The target is the nucleoid-associated protein PP_4268, or possibly one domain of it.

Target sequence: MMKGGMAGLMKQAQQMQEKMQKMQEELANAEVTGQSGGGLVSVVMTGRHDVKRVSIDQSLMSTDEDDKEVLEDLIAAALNDAVRKVEQSSQEKMGGMTAGMQLPPGFKMPF

The site combines a glycine-rich stretch, Gln35 to Leu40, with a largely helical region from Asp57 to Arg84. There, acidic residues such as Asp66, Asp67, Glu69 and Asp73 lie among the nonpolar Leu60, Val70 and Leu74. The binder is a 63-residue miniprotein with three helices, and it faces the site mainly with the first and third.

Starting binder sequence: LRKIIRALRERAKGRSPEIARMLRALLRAEIEARRSGKGRSPEFRREFRRALREVLRRFAARQ

This is the structural model for those sequences.
Amino acid sequence: MMKGGMAGLMKQAQQMQEKMQKMQEELANAEVTGQSGGGLVSVVMTGRHDVKRVSIDQSLMSTDEDDKEVLEDLIAAALNDAVRKVEQSSQEKMGGMTAGMQLPPGFKMPF
Amino acid sequence: LRKIIRALRERAKGRSPEIARMLRALLRAEIEARRSGKGRSPEFRREFRRALREVLRRFAARQ
Repeated sequence: MMKGGMAGLMKQAQQMQEKMQKMQEELANAEVTGQSGGGLVSVVMTGRHDVKRVSIDQSLMSTDEDDKEVLEDLIAAALNDAVRKVEQSSQEKMGGMTAGMQLPPGFKMPF
Repeated sequence: LRKIIRALRERAKGRSPEIARMLRALLRAEIEARRSGKGRSPEFRREFRRALREVLRRFAARQ
């Protein structure tokens, strides 16, 4: 019966959607470390882009205005590095998931 | 500023001799500018900051 085959396809689509939602949640909570200045500044960021921790080497502590500006540049660089790593991690995991999948014709991934 | 540049140079030595050489050159320029009094000029500070930012950008590309 055509309905029996369609019901099977809908079940497979639902199971794949549940796997993808679970993977997306895992990616959202996964942590990366962005760095700048060879590690003088580091940032722990989740796939949701929550910043969990900022670490600044003691050698960067100063009241000098020029030193403050350098620190600001290093913080921005570490944050951008973390964002790049989050994006790269997401693409690798989602790409790996779809590479082994049997997808129905016309099915579009939500990412 | 000299303390920060020295710390950056130490980190660069294990990763890029080129970046370490650039940081050493900037450190020497800062020392000379302070000795001559030019380190207080807005033009020198602006140009020095631009050069330092370029070195940091290259350093980030090597990480």

All structures and binding changes here are predictions of a computational model, not experimental observations. Each mutant is made from the baseline, the best design up to that point, and compared with it. Substitutions always refer to the binder.

Problem: What does L1F/R45N, changing the binder's first residue and a position in helix 3, do?

Solution: Predicted affinity is lower, and the baseline stays. Leu1 makes a backbone hydrogen bond to target Asp67, and Arg45 forms a salt bridge with target Asp66. Neutral asparagine cannot replace that charge pairing, but the mutant has no reliable pose, and either substitution could be responsible.

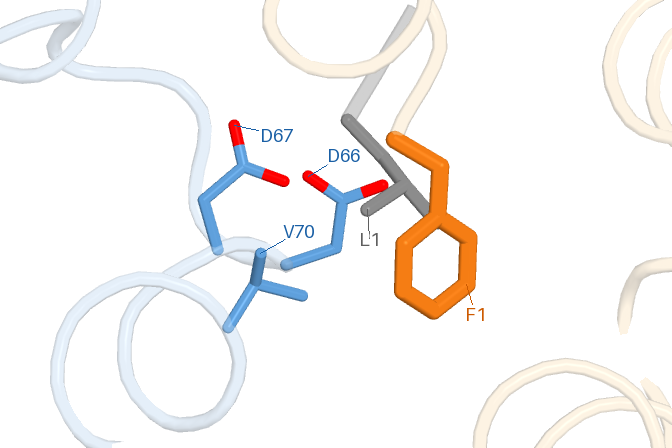
L1F near target Asp66, Asp67 and Val70, with the old side chain gray, the new one orange and target residues blue. In every panel, a dashed line is a polar contact in that particular model; the discussion ignores those that don't recur across predictions.

Problem: How does A60V, in helix 3, fare?

Solution: The modelled interaction gets stronger. Ala60 has no consistent contact with the target, whereas Val60 rests against target Ser36 and Asp81. Its extra methyl groups probably fill space that alanine cannot reach. A60V joins the baseline.

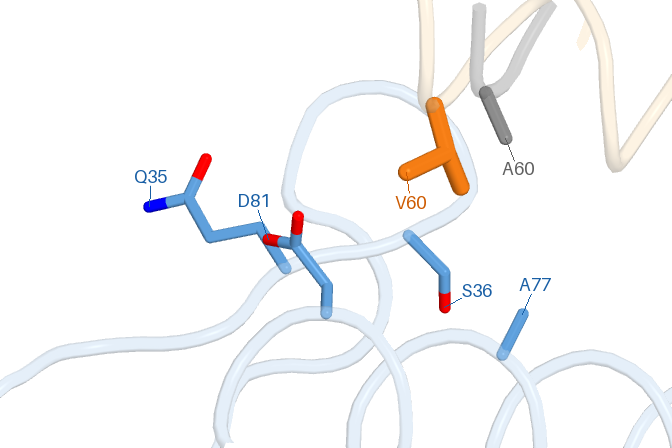
A60V with target Gln35, Ser36, Ala77 and Asp81.

Problem: What follows from R11E in helix 1?

Solution: Predicted affinity decreases sharply, so the substitution is dropped. Arg11 forms a salt bridge with target Asp57, hydrogen-bonds to the Gly38 backbone and lies against Leu40. The model cannot place the mutant confidently. Glutamate would put a negative charge near Asp57 and lack arginine's hydrogen-bond donors, which may explain the loss.

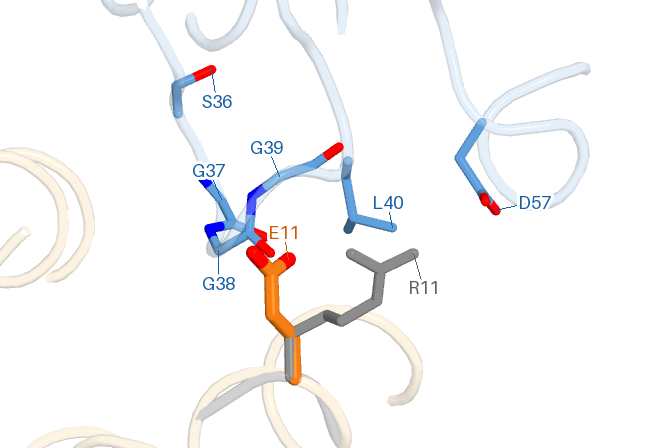
R11E laid onto the earlier design's pose, with target Ser36 through Leu40 and Asp57.

Problem: What is the effect of R49M/Q63R, in helix 3 and at the C-terminus?

Solution: The predicted effect is negative, and neither substitution is kept. Met49 gives up arginine's salt bridge with target Glu69 and touches Asp66 instead. Gln63 hydrogen-bonds to the backbone of target Gln35 and Gly38, while Arg63 finds no lasting partner. Binder Leu52 also loses contact with target Val70. Any of these losses could contribute.

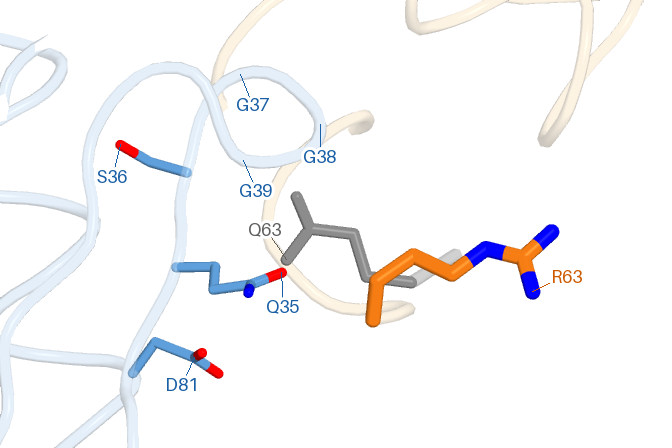
Q63R with target Gln35 through Gly39 and Asp81.

Problem: What happens with L52K in helix 3?

Solution: The modelled interaction gets much weaker, leaving the baseline unchanged. Leu52 makes a hydrophobic contact with target Val70, and the lysine mutant yields no dependable pose. Although the surrounding surface is acidic, this spot seems to need a nonpolar partner.

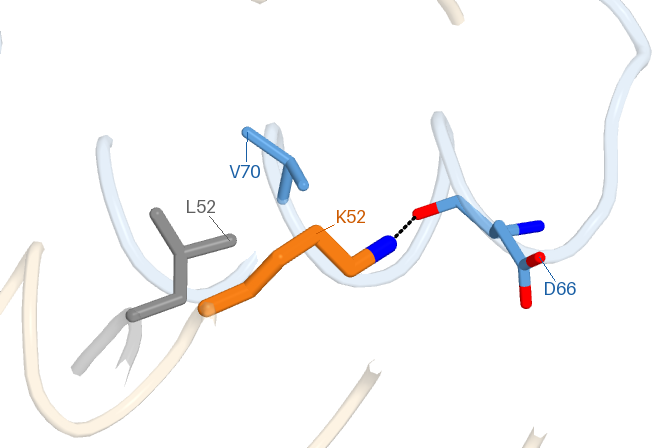
L52K with target Asp66 and Val70.

Problem: How does L1M/L8F, at the N-terminus and in helix 1, compare?

Solution: The pair is strongly disfavored by the calculation and is discarded. In the baseline, Leu1 touches target Asp66 and bonds to Asp67, while Leu8 nestles against target Gly37, Leu40 and Leu74. A phenyl ring may be too bulky there, but the mutant's placement is uncertain and the methionine may also matter.

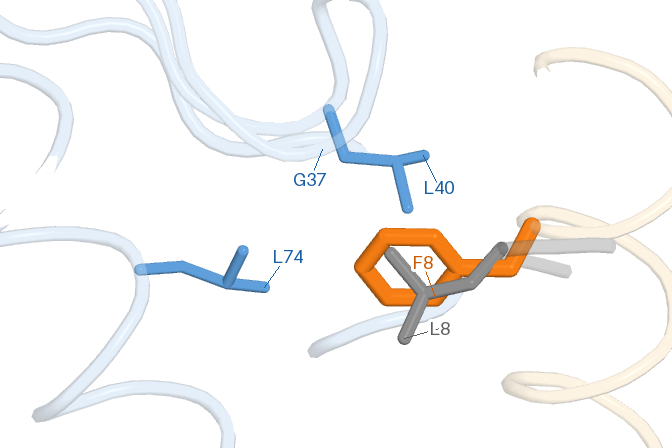
L8F with target Gly37, Leu40 and Leu74.

Problem: What does R11H do in helix 1?

Solution: Predicted affinity is far lower, and Arg11 stays. No convincing pose emerges. Histidine is shorter and mostly neutral, so it is unlikely to bridge target Asp57 and the Gly38 backbone as arginine does. Together with R11E, this suggests that the position needs reach and positive charge.

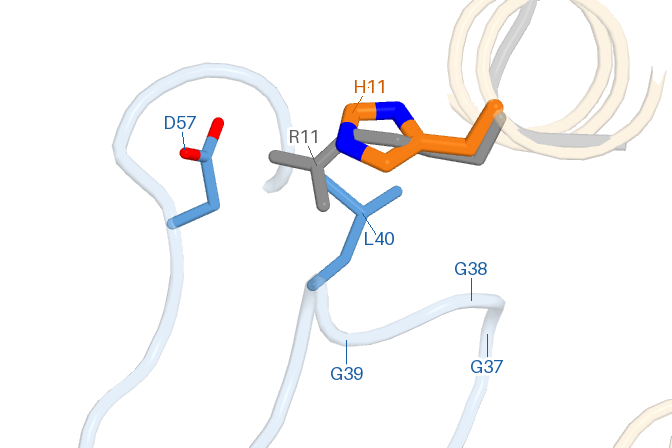
R11H with target Gly37 through Leu40 and Asp57.

Problem: What comes of I4V in helix 1?

Solution: Predicted affinity is essentially unchanged, and the baseline keeps isoleucine. Val4 touches the same target residues as Ile4: Leu60, Asp67 and Val70. Both side chains are branched and nonpolar, and the extra carbon of isoleucine appears dispensable.

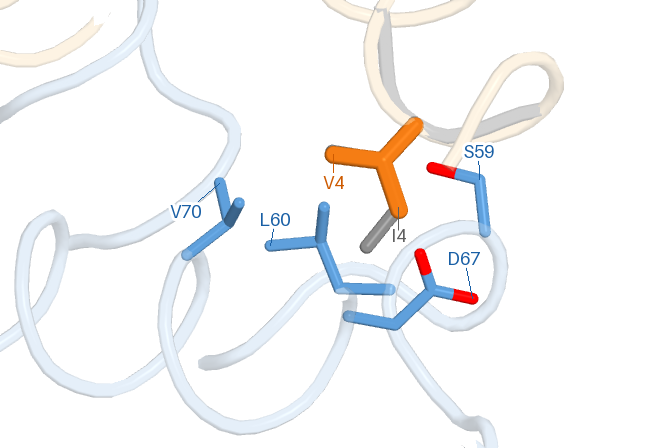
I4V with target Ser59, Leu60, Asp67 and Val70.

Problem: How does L1H/Q63K, changing both ends of the binder, fare?

Solution: Predicted affinity decreases greatly, and the pair is set aside. Leu1 normally meets target Asp66 and Asp67, and Gln63 bonds to the backbone of target Gln35 and Gly38. With no trustworthy pose for the mutant, it is unclear which of these contacts is disturbed or which substitution matters more.

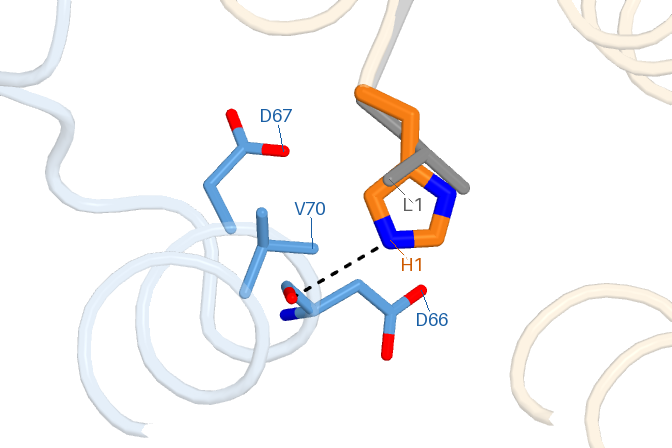
L1H with target Asp66, Asp67 and Val70.

Problem: What is the effect of I4H in helix 1?

Solution: The predicted effect is strongly negative, so Ile4 remains. The model settles on no clear pose. Since valine preserves the contacts with target Leu60, Asp67 and Val70, the likely difficulty is that a flat, polar ring fits poorly against this largely nonpolar patch.

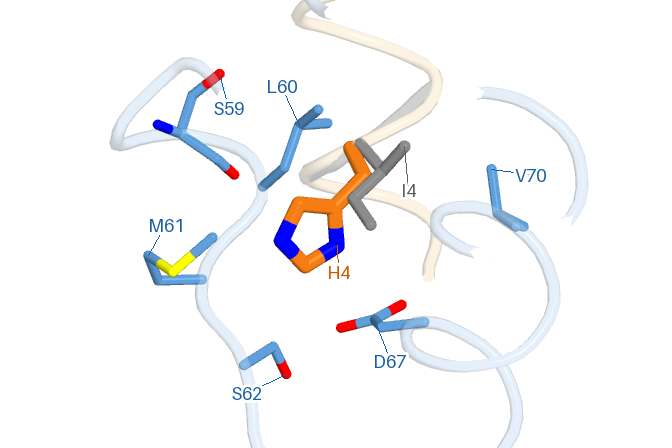
I4H laid onto the earlier design's pose, with target Ser59 through Ser62, Asp67 and Val70.

Problem: What happens with L56I in helix 3?

Solution: Predicted affinity is much higher, and L56I enters the baseline. Leucine and isoleucine both lie against target Leu74, so the contacts alone do not explain the gain. Isoleucine branches closer to the backbone, and that shape may fit better.

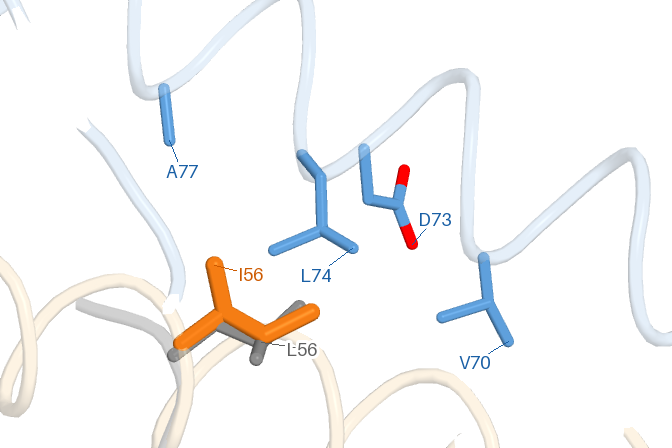
L56I with target Val70, Asp73, Leu74 and Ala77.

Problem: What follows from L52S in helix 3?

Solution: The modelled interaction gets far weaker, and Leu52 is retained. Serine loses the contact with target Val70, and the binder shifts. Its Leu8 leaves target Leu74, and the salt bridges from Arg45 to target Asp66 and from Arg49 to target Glu69 break. New contacts, from Ala7 to target Leu40, Arg11 to target Gly38 and Arg53 to target Glu69, evidently do not compensate. As with lysine, a polar side chain seems unable to replace leucine's hydrophobic packing.

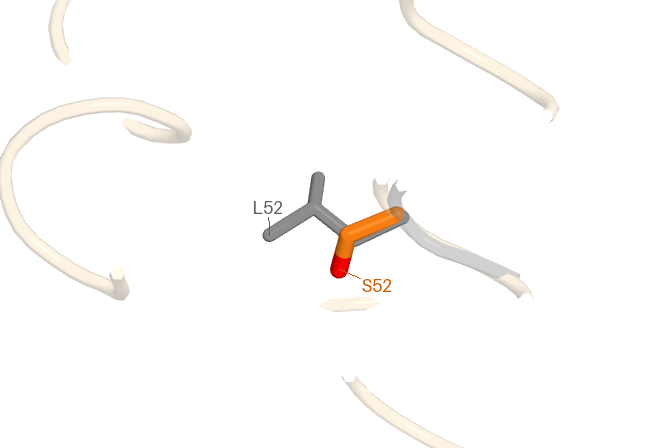
L52S with the old binder laid onto the new pose, where no target residue is close enough to be drawn.

Problem: How does K3R/E32R, in helices 1 and 2, compare?

Solution: Predicted affinity increases, and both substitutions are carried forward. Lys3 only grazes target Ser59, whereas Arg3 hydrogen-bonds to the backbone of Ser59 and Met61 and forms a salt bridge with Asp67. Its broad guanidinium group can serve several acceptors at once. Position 32 has no persistent contact before or after, but E32R makes the binder more positive, which could suit an acidic site. The two contributions cannot be separated.

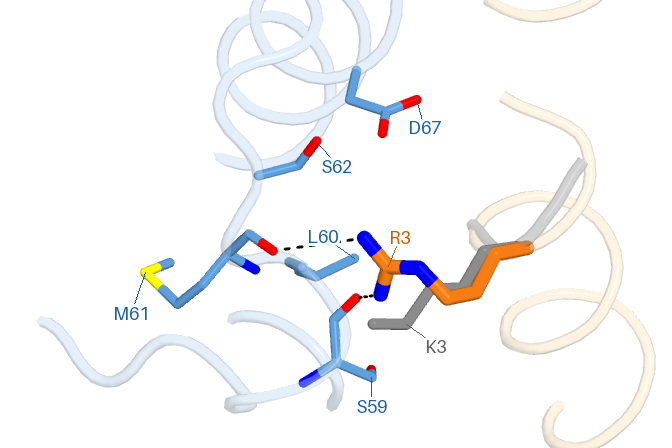
K3R with target Ser59 through Ser62 and Asp67.

Problem: What does R15Y, in the loop after helix 1, do?

Solution: Predicted affinity is much lower, and the baseline stands. Arg15 lies against target Gly38 and hydrogen-bonds to its backbone, but tyrosine makes no stable contact. Binder Leu52 also loses target Val70, and Gln63 loses its bond to target Gln35 and its contact with Ser36. Ile56 gains a contact with target Asp73, and Phe59 a backbone hydrogen bond with target Gly37, apparently too little to offset the losses.

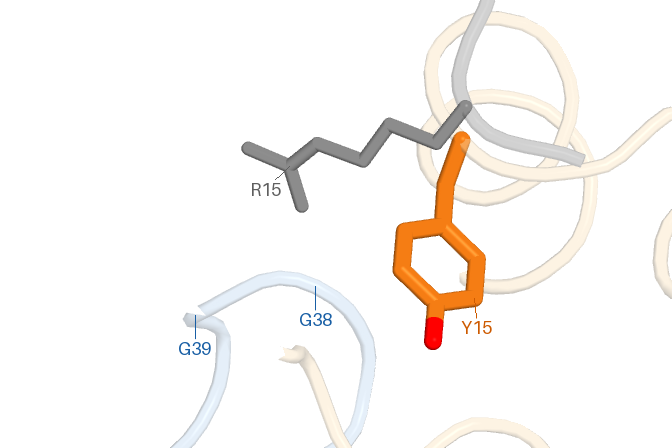
R15Y with target Gly38 and Gly39.

Problem: How does R11E fare on the current baseline?

Solution: It is again heavily disfavored by the calculation and is not kept. The mutant has no reliable pose. The intervening substitutions do not appear to make up for losing arginine's contacts with target Gly38, Leu40 and Asp57.

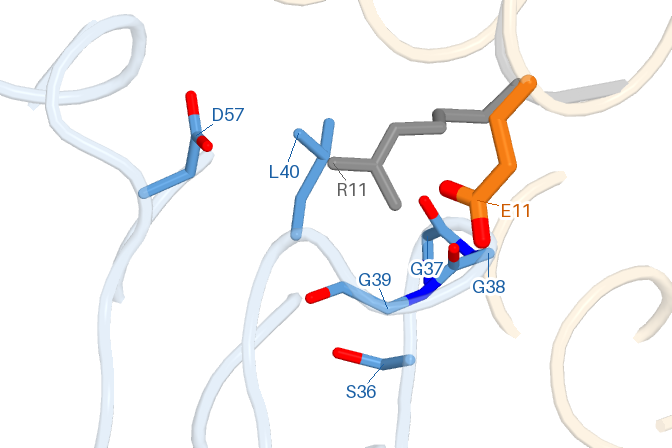
R11E laid onto the earlier design's pose, with target Ser36 through Leu40 and Asp57.

Problem: What comes of E30R/R57V, in helices 2 and 3?

Solution: The predicted effect is about neutral, so the baseline is unchanged. Neither original residue holds a contact with the target. Arg30 merely brushes target Asp66, and Val57 remains without a partner. Binder Leu1 gains a contact with target Val70, and Gln63 a hydrogen bond to the backbone of target Ser36, with no clear benefit.

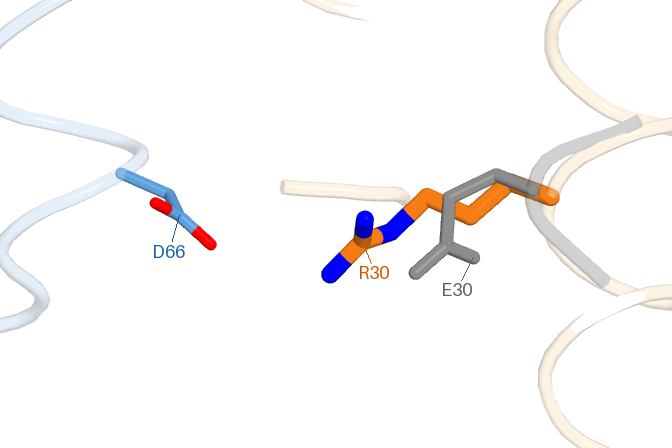
E30R with target Asp66.

The best design overall is K3R/E32R/L56I/A60V. Its predicted affinity is far higher than that of the starting binder, and its interface is modelled with confidence.

Final binder sequence: LRRIIRALRERAKGRSPEIARMLRALLRAEIRARRSGKGRSPEFRREFRRALREVIRRFVARQ

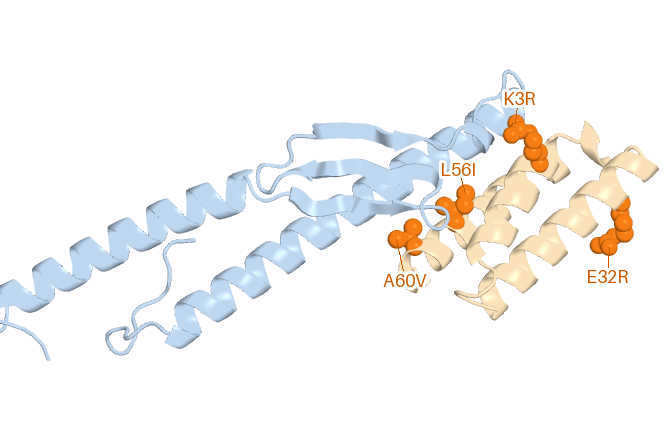
The final complex, with the target pale blue, the binder pale orange and side chains that differ from the start as orange spheres.

For this target, the predictions favor a core of aliphatic side chains. On the binder, that means isoleucine or valine at position 4 against target Leu60 and Val70, Leu52 against Val70, isoleucine rather than leucine at 56 against Leu74, and valine rather than alanine at 60 against Ser36 and Asp81. Binder Leu8 and Phe59 extend the packing onto the target's glycine-rich stretch.

Around this core, the predictions favor arginines that reach carboxylates or exposed backbone. Binder Arg11 and Arg15 have the clearest support, both bonding to target Gly38, with Arg11 also pairing with Asp57. Arg3, Arg45, Arg49 and Arg53 pair with target Asp67, Asp66, Glu69 and Asp73, respectively, while binder Gln63 bonds to the backbone of the glycine-rich stretch, though none of these is tested alone. The calculations argue against polar or charged residues at position 52, histidine at 4, and replacing Arg11 or Arg15 with side chains that lack their positive charge and hydrogen bonding.